Shaping a minibinder for an archaeal winged helix-turn-helix domain

The starting design was a helical minibinder of 93 residues, lying with its fourth and fifth helices and the loop between them against the target, an ArnR1-like winged helix-turn-helix domain-containing protein from an unclassified archaeon. All structures and outcomes here were computed, with no measured affinities behind them.

Target sequence: MDSSLEQVLGDDEINNLIITVLSDMNAMIIFNQISNSSINSEKVYFYISDAVTKKDYEAGLNKLVKLGMIRLEQDEISLTYKAIQVGNYIRNNL

Starting binder sequence: SEDEEDEELDKAFEKAAKKALETGNLEEFVKIFKKTKDEKKQRNGIKIFFKEAIKYLEDRGKKDAAKKLKKMSKTELNLDSVRLAYLYVRAVL

Modelled complex:
């Protein structure tokens, strides 16, 4: 069982994730386009192709996967519980 | 008039955006945004925030950061985008 995907995060962990995502504008732009429901990866790229190259999109997407912020399965992107907690923290504190 | 109401709303968004960037308090901007029930006016408020944030970074010599925020501003934006842009400005400065 992957306990990190179901874990309730502390404030320090959430803030570190925020800083890490913000340090990579491509990851930030991708994260901004992913809402609560799953979305096709090519559709996300289509919406942001004016802002990022395909190469930078793939690198940013991979970073979000490595951080455990998104799942990428058969070209479908979804937010993990970790990412949902990050989003909720931002909305609750801003 | 509706034109006068739109101008007053734009000024309120602009003032709140500047306050958020200067003081670190985004609450006023979020409040105005949520009271505004018209999607077009909400989208205009978001554009105003990004314009002010980009200018804020440029005024402080952060041209690279400003260019990156300009890239983000070309995408689909919502209130969460404003929160991210605000946090980005804080992280850069």
């Amino acid at each position: 069982m992957d306990s990190s995907l179901e874990q309730v995060l502390g404030d320090d962990e959430i803030n570190n994730l925020i800083i890490t995502v913000l340090s990579d504008m491509n990851a930030m732009i991708i994260f901004n386009q992913i809402s609560n429901s799953s979305i096709n990866s090519e559709k996300v790229y289509f919406y942001i192709s004016d802002a990022v190259t395909k190469k930078d999109y793939e690198a940013g997407l991979n970073k979000l996967v490595k951080l455990g912020m998104i799942r990428l399965e058969q070209d479908e992107i979804s937010l993990t519980y970790k990412a949902i907690q990050v989003g909720n923290y931002i909305r609750n504190n801003l | 008039s509706e034109d006068e109401e739109d101008e007053e709303l734009d000024k309120a968004f602009e003032k709140a955006a500047k306050k958020a960037l200067e003081t670190g308090n985004l609450e006023e901007f979020v409040k105005i945004f949520k009271k505004t029930k018209d999607e077009k006016k909400q989208r205009n408020g978001i554009k105003i925030f990004f314009k002010e944030a980009i200018k804020y970074l440029e005024d402080r010599g952060k041209k690279d950061a400003a260019k990156k925020l300009k890239k983000m501003s070309k995408t689909e934006l919502n209130l969460d985008s404003v929160r991210l842009a605000y946090l980005y400005v804080r992280a850069v400065l």

On the binder's fourth helix, Lys68, Lys71 and Met72 met the target around Met25, Met28, Ile29, Asn32 and Ala51. The loop hydrogen-bonded to the target's Asn32 and Gln33. The fifth helix ran from a salt bridge between its Asp80 and the target's Arg91, past Ile90 and Leu94, to Met25 and Met28. Substitutions were made in the binder, and each variant was compared with the working design, the best found up to that point.

Variant 1. L87Y and Y88L swapped neighbors on the fifth helix, where Leu87 had rested against the target's Ile90 and Leu94, and Tyr88 against its Met25 and Met28. The pair was predicted to be very harmful. No reliable bound arrangement emerged, so there were no new contacts to read. Perhaps each hydrophobic patch needed a particular shape, which the swap could not supply despite keeping the same composition.

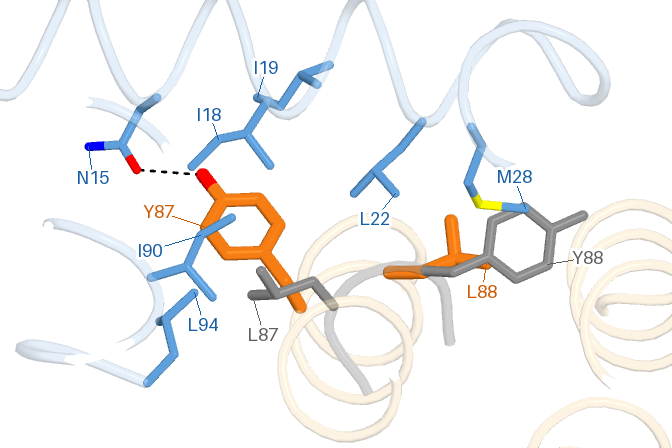
L87Y and Y88L near target Leu22, Met28, Ile90 and Leu94, with old side chains in gray, new ones in orange and target residues in blue. These views use one predicted model apiece and draw its polar contacts as dashes; the text follows the consensus of the predictions, so the two can differ.

Variant 2. L84T and Y88F altered the leucine lying against the target's Asn32 and the tyrosine covering its Met25 and Met28. The modelled interaction got much weaker, and the binder could not be placed with confidence. Phenylalanine lacks only tyrosine's hydroxyl, while threonine is shorter and more polar than leucine. That made Thr84 a plausible suspect, though the two effects were not separated.

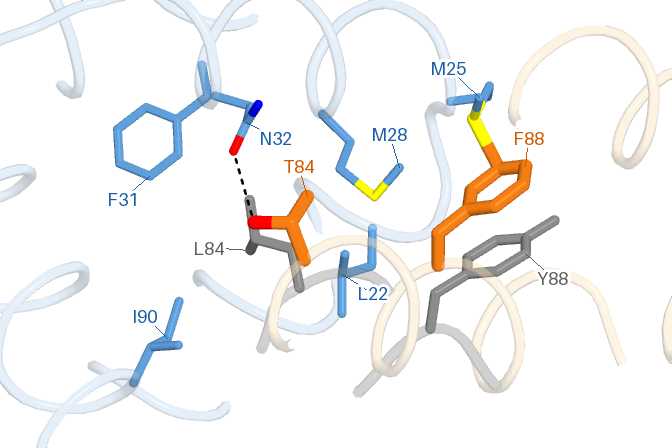
L84T and Y88F with target Met25, Met28, Phe31 and Asn32.

Variant 3. L69Y and K74E changed fourth-helix residues that only grazed the target's Met25 and Asp50, respectively, and E76D shortened a loop residue whose backbone bonded to the target's Asn32 and Gln33. Together they were predicted to do severe harm. The complex had no trustworthy geometry. A new negative charge near Asp50, a bulky ring or an altered loop could each have been responsible.

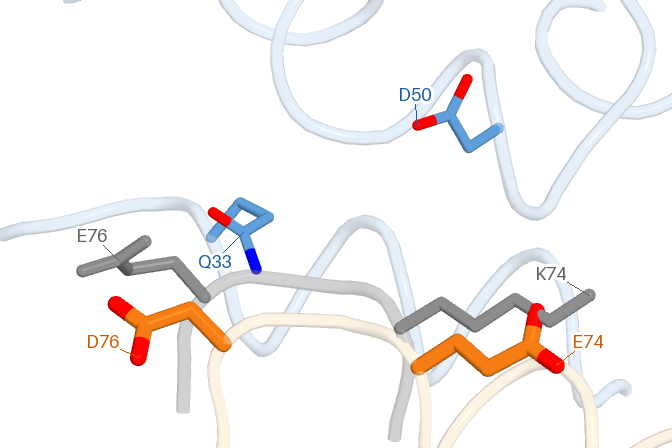
E76D and K74E beside target Gln33 and Asp50.

Variant 4. R83Y replaced a fifth-helix arginine stretched along the target's Ile90, Arg91 and Leu94, while A85G trimmed an alanine that brushed its Met28. This weakened the modelled interaction. Both new residues kept the old partners. The binder's Leu26 reached the target's Leu94, and its Lys71 reached Asn26 and Ile29, but its Thr75 lost a hydrogen bond to Gln33. Those contacts did not explain the decline, although glycine can destabilize a helix.

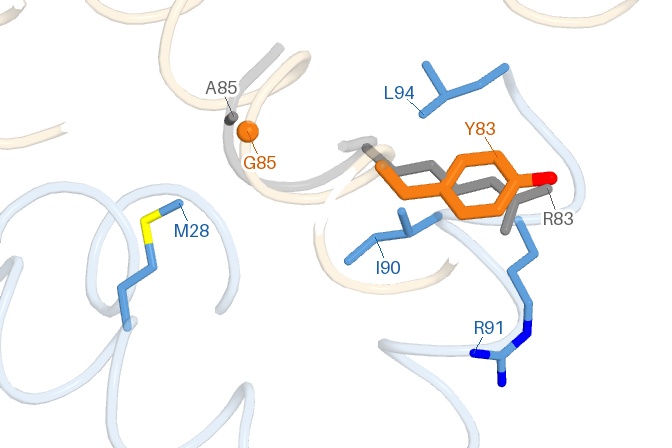
R83Y and A85G with target Met28, Ile90, Arg91 and Leu94.

Variant 5. R83L, Y86L and L87A reworked the fifth-helix face that covered the target's Leu94, with Arg83 and Leu87 also touching Ile90, and Arg83 touching Arg91. The combination was predicted to be strongly harmful. No dependable binding mode remained. Every replacement was smaller than the original, so the face may have lacked the bulk to cover this greasy patch.

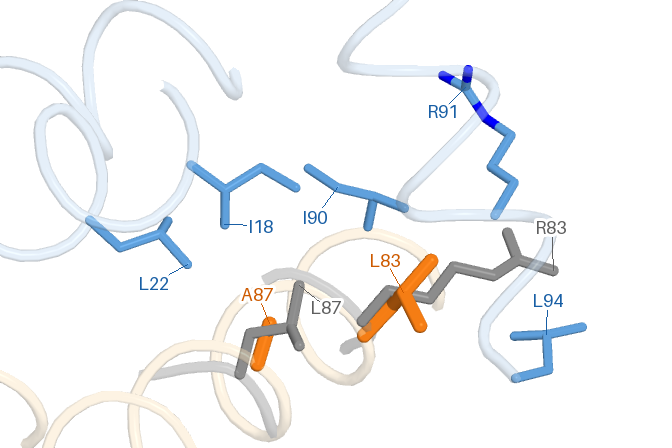
R83L and L87A facing target Ile90, Arg91 and Leu94.

Variant 6. R83Y came alone, again replacing the arginine beside the target's Ile90, Arg91 and Leu94. The modelled interaction got weaker, showing that the tyrosine could cause a decline without Gly85. It kept the arginine's partners, and the binder's Leu26 and Met72 gained the target's Leu94 and Met25, respectively. However, Thr75 lost its bond to the target's Gln33, and Asp80 fitted less closely against Arg91. A long, flexible, positively charged side chain may have suited this spot better than a rigid ring.

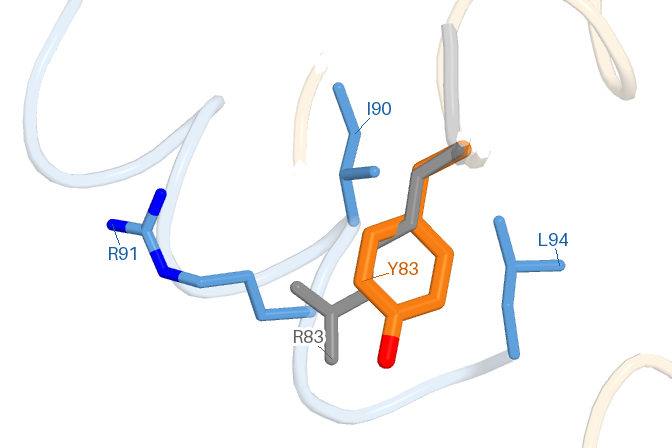
R83Y alongside target Ile90, Arg91 and Leu94.

Variant 7. K68M removed the charge from a fourth-helix residue touching the target's Met25, and Y86W enlarged the fifth-helix ring against its Leu94. The prediction was of considerable harm. Both replacements kept their partners, while the binder's Met72 slipped off the target's Met28. That modest change hardly explained so large a drop, but a more hydrophobic surface was evidently no guarantee of improvement.

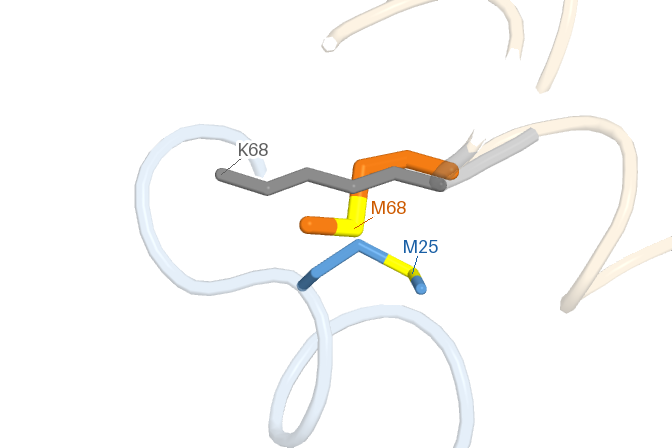
K68M next to target Met25.

Variant 8. A91K lengthened a residue near the end of the fifth helix, where alanine had only skimmed the target's Leu22. The substitution was predicted to be helpful, and this became the working design. Lys91 lay against the target's Leu22 and Ser23. Elsewhere, the binder's Lys71 gained a hydrogen bond to the target's Asn26 and contact with Ile29 and Val52, while Thr75 gave up its bond to Gln33. Lysine's hydrocarbon stem probably covered surface that alanine could not reach, leaving its charged tip near polar surroundings.

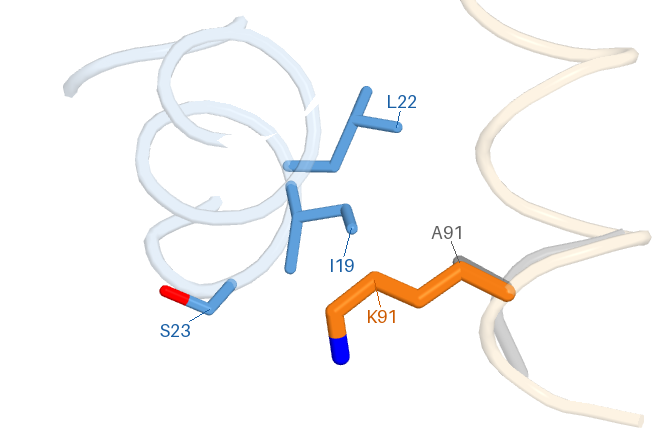
A91K with target Ile19, Leu22 and Ser23.

Variant 9. E76T, Y88H and K91E changed the loop residue bonded to the target's Asn32 and Gln33, the ring over its Met25 and Met28, and the lysine against its Leu22 and Ser23. The modelled interaction became far weaker. Of those target partners, Thr76 kept only Gln33 and His88 only Met28, while Glu91 turned to Ile19. The binder's Thr75 regained Gln33, but Lys71 lost Asn26 and Met72 lost Met25. The damage seemed spread across the interface, with no single substitution clearly to blame.

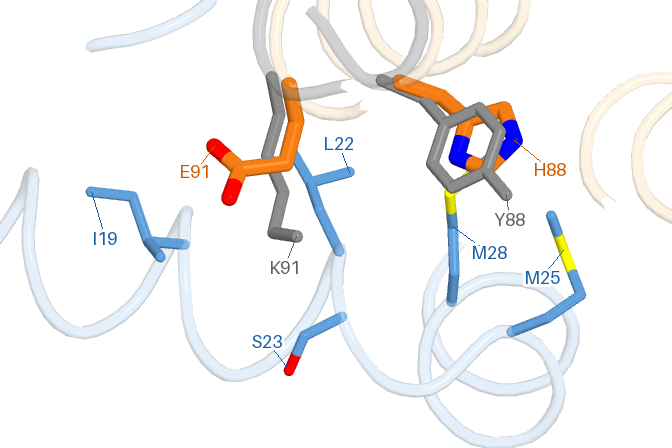
Y88H and K91E among target Ile19, Leu22, Ser23, Met25 and Met28.

Variant 10. M72V shortened the fourth-helix methionine spanning the target's Met25, Met28, Ile29 and Asn32, and L84E put a charge where leucine met Asn32. These were predicted to be highly harmful, leaving the binder without a credible placement. Valine probably lacked methionine's reach, and glutamate may have been costly to bury among the nearby hydrophobic residues.

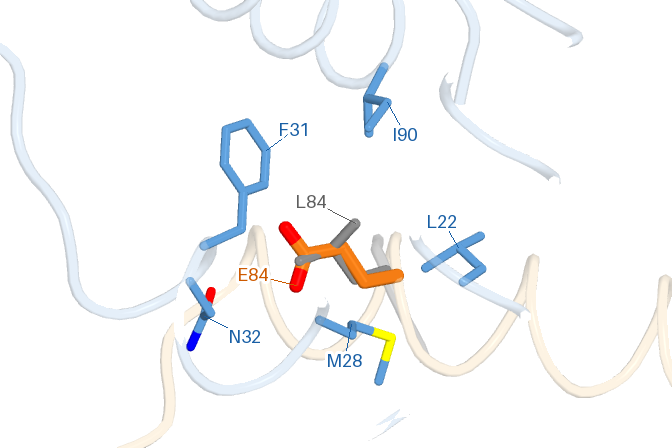
L84E amid target Leu22, Met28, Phe31, Asn32 and Ile90.

Variant 11. T23E and F33H altered the binder's first and second helices, at positions with no persistent contact with the target. The modelled interaction got stronger, and both substitutions joined Lys91 in the working design. Neither new residue engaged the target, so contacts did not explain the gain. An effect on the binder's own fold or charge was possible.

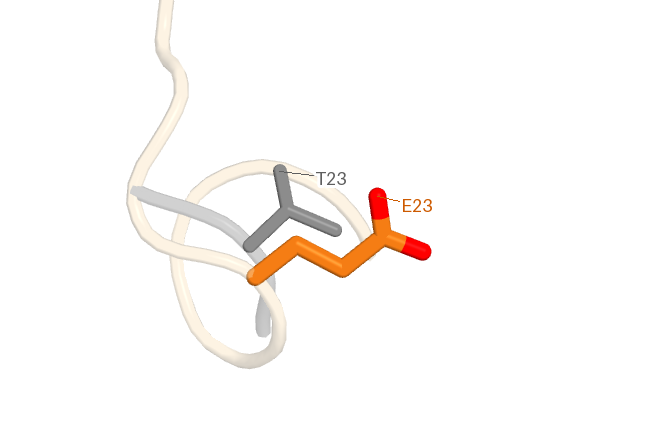
T23E, with no target residue close enough to draw.

Variant 12. L84V and K91T placed short, branched side chains on the fifth helix. Leu84 had touched the target's Asn32, while Lys91 lay against Leu22 and by now also hydrogen-bonded to Ser23. A large loss of strength was predicted. Val84 met the target's Met28 instead, and Thr91 scarcely reached Leu22. The binder's Thr75 recovered its bond to Gln33, but Met72 lost both target methionines and Glu76 lost its backbone bond to Asn32. The shorter side chains may have let the binder settle into a poorer fit.

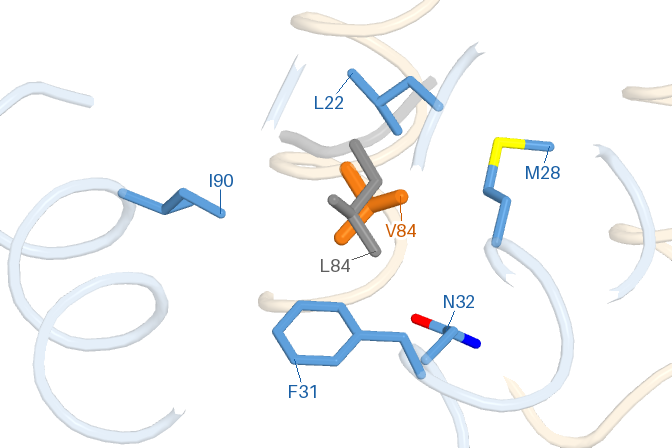
L84V with target Leu22, Met28, Phe31, Asn32 and Ile90.

Variant 13. E5K reversed a charge on the first helix, where the glutamate had no lasting target partner. It was predicted to be harmless, leaving the modelled interaction about the same, and was not carried forward. The lysine also stayed clear of the target, which probably explained the indifference.

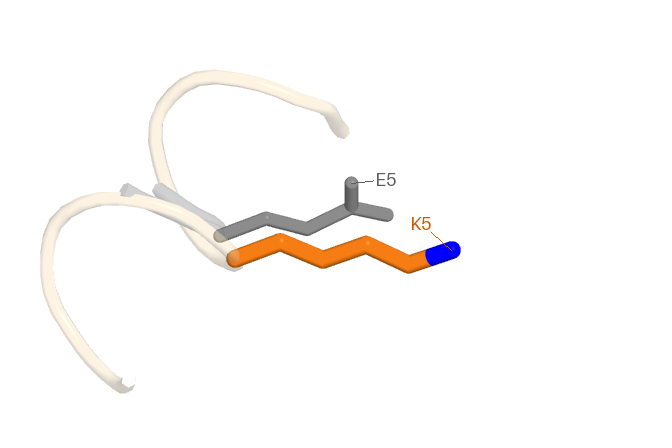
E5K, with no target residue near enough to be shown.

Variant 14. E4V and K51R changed first- and third-helix residues away from the interface, and E76P replaced the loop glutamate whose backbone bonded to the target's Asn32 and Gln33. The set was predicted to be helpful, and all three entered the working design. Val4 and Arg51 remained out of contact. Pro76 preserved the backbone bonds and nestled against the target's Gln33 and Tyr47. Its ring may have stiffened the loop while adding contact surface, although it was never tested alone.

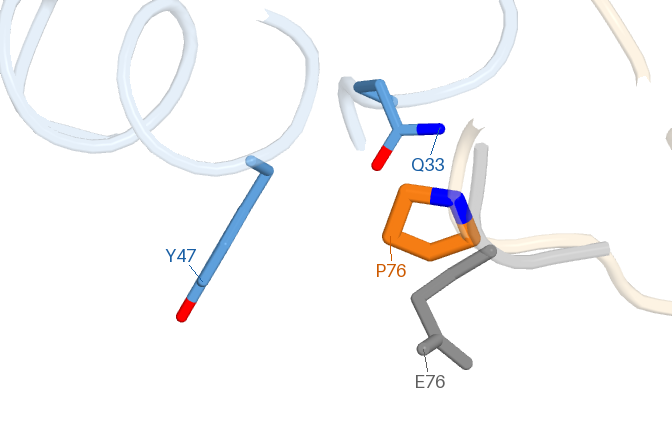
E76P beside target Gln33 and Tyr47.

Variant 15. M72A cut back the methionine lying across the target's Met25, Met28, Ile29 and Asn32. With it came K74N, at the fringe of the target's Asp50 and Ala51, and K91E, at its Leu22 and Ser23. The modelled interaction weakened. Ala72 retained only Ile29, Asn74 just brushed Asp50, and Glu91 again shifted to Ile19. The binder's Pro76 lost its bond to Asn32, and Tyr88 left Met28. Lost packing and a more negative face on an acidic target could both have contributed.

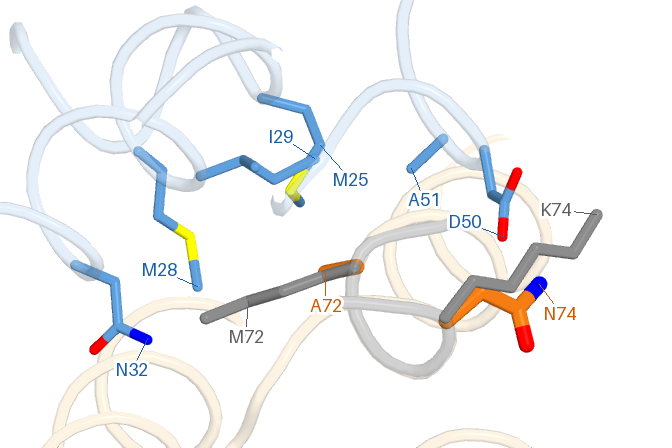
M72A and K74N with target Met25, Met28, Ile29, Asn32, Asp50 and Ala51.

Variant 16. R83I put a branched hydrophobic residue in place of the arginine along the target's Ile90, Arg91 and Leu94. This was predicted to be very harmful. Ile83 kept Ile90 and Leu94 but fell short of Arg91. The binder's Asp80 also lost close packing with Arg91, while Lys71 left Val52 and Met72 left Met25. As with tyrosine, hydrophobic contact seemed a poor exchange for arginine, whose charge may have steadied neighboring Asp80.

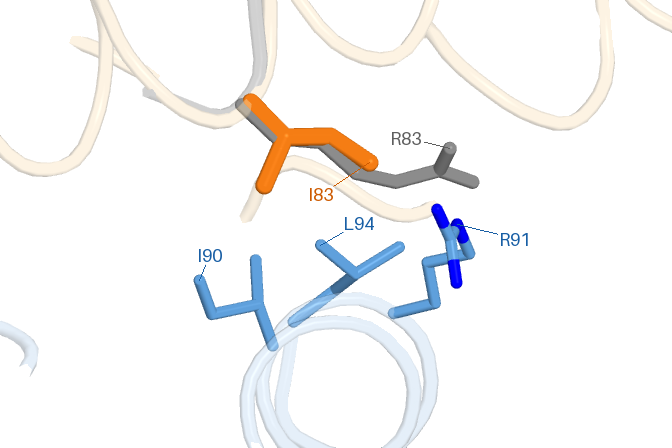
R83I against target Ile90, Arg91 and Leu94.

The best design overall was variant 14, carrying E4V, T23E, F33H, K51R, E76P and A91K. Its modelled interaction was far stronger than that of the starting design, and its interface was predicted with confidence.

Final binder sequence: SEDVEDEELDKAFEKAAKKALEEGNLEEFVKIHKKTKDEKKQRNGIKIFFREAIKYLEDRGKKDAAKKLKKMSKTPLNLDSVRLAYLYVRKVL

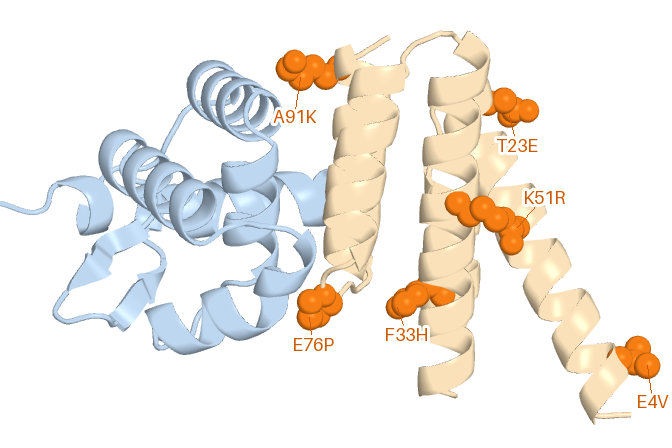
The whole final complex, with the target in pale blue, the binder in pale orange and side chains that differ from the start as orange spheres.

For this target, the predictions favored side chains with reach around its helical stretch from Leu22 to Gln33. The binder's flexible Met72 and aromatic Tyr88 covered the target's Met25 and Met28, with Lys68 alongside. Leu84 lay against the target's Asn32, Ser81 hydrogen-bonded to it, and Lys71 bonded to Asn26. Lysine at binder position 91, reaching Leu22 and Ser23, was the only gain traced to a single substitution. In the loop, the favored design kept backbone bonds to the target's Asn32 and Gln33, with Pro76 against Tyr47.

At the target's other patch, the predictions favored the binder's long, charged Arg83 along Ile90, Arg91 and Leu94, supported by Asp80's salt bridge and the hydrophobic contacts of Tyr86 and Leu87. The clearest thing to avoid was exchanging Arg83 for tyrosine or isoleucine. Shortening binder positions 72, 84 or 91, putting glutamate at 84 or 91, and replacing Leu87 or Tyr88 were also disfavored, though that evidence came only from combined substitutions.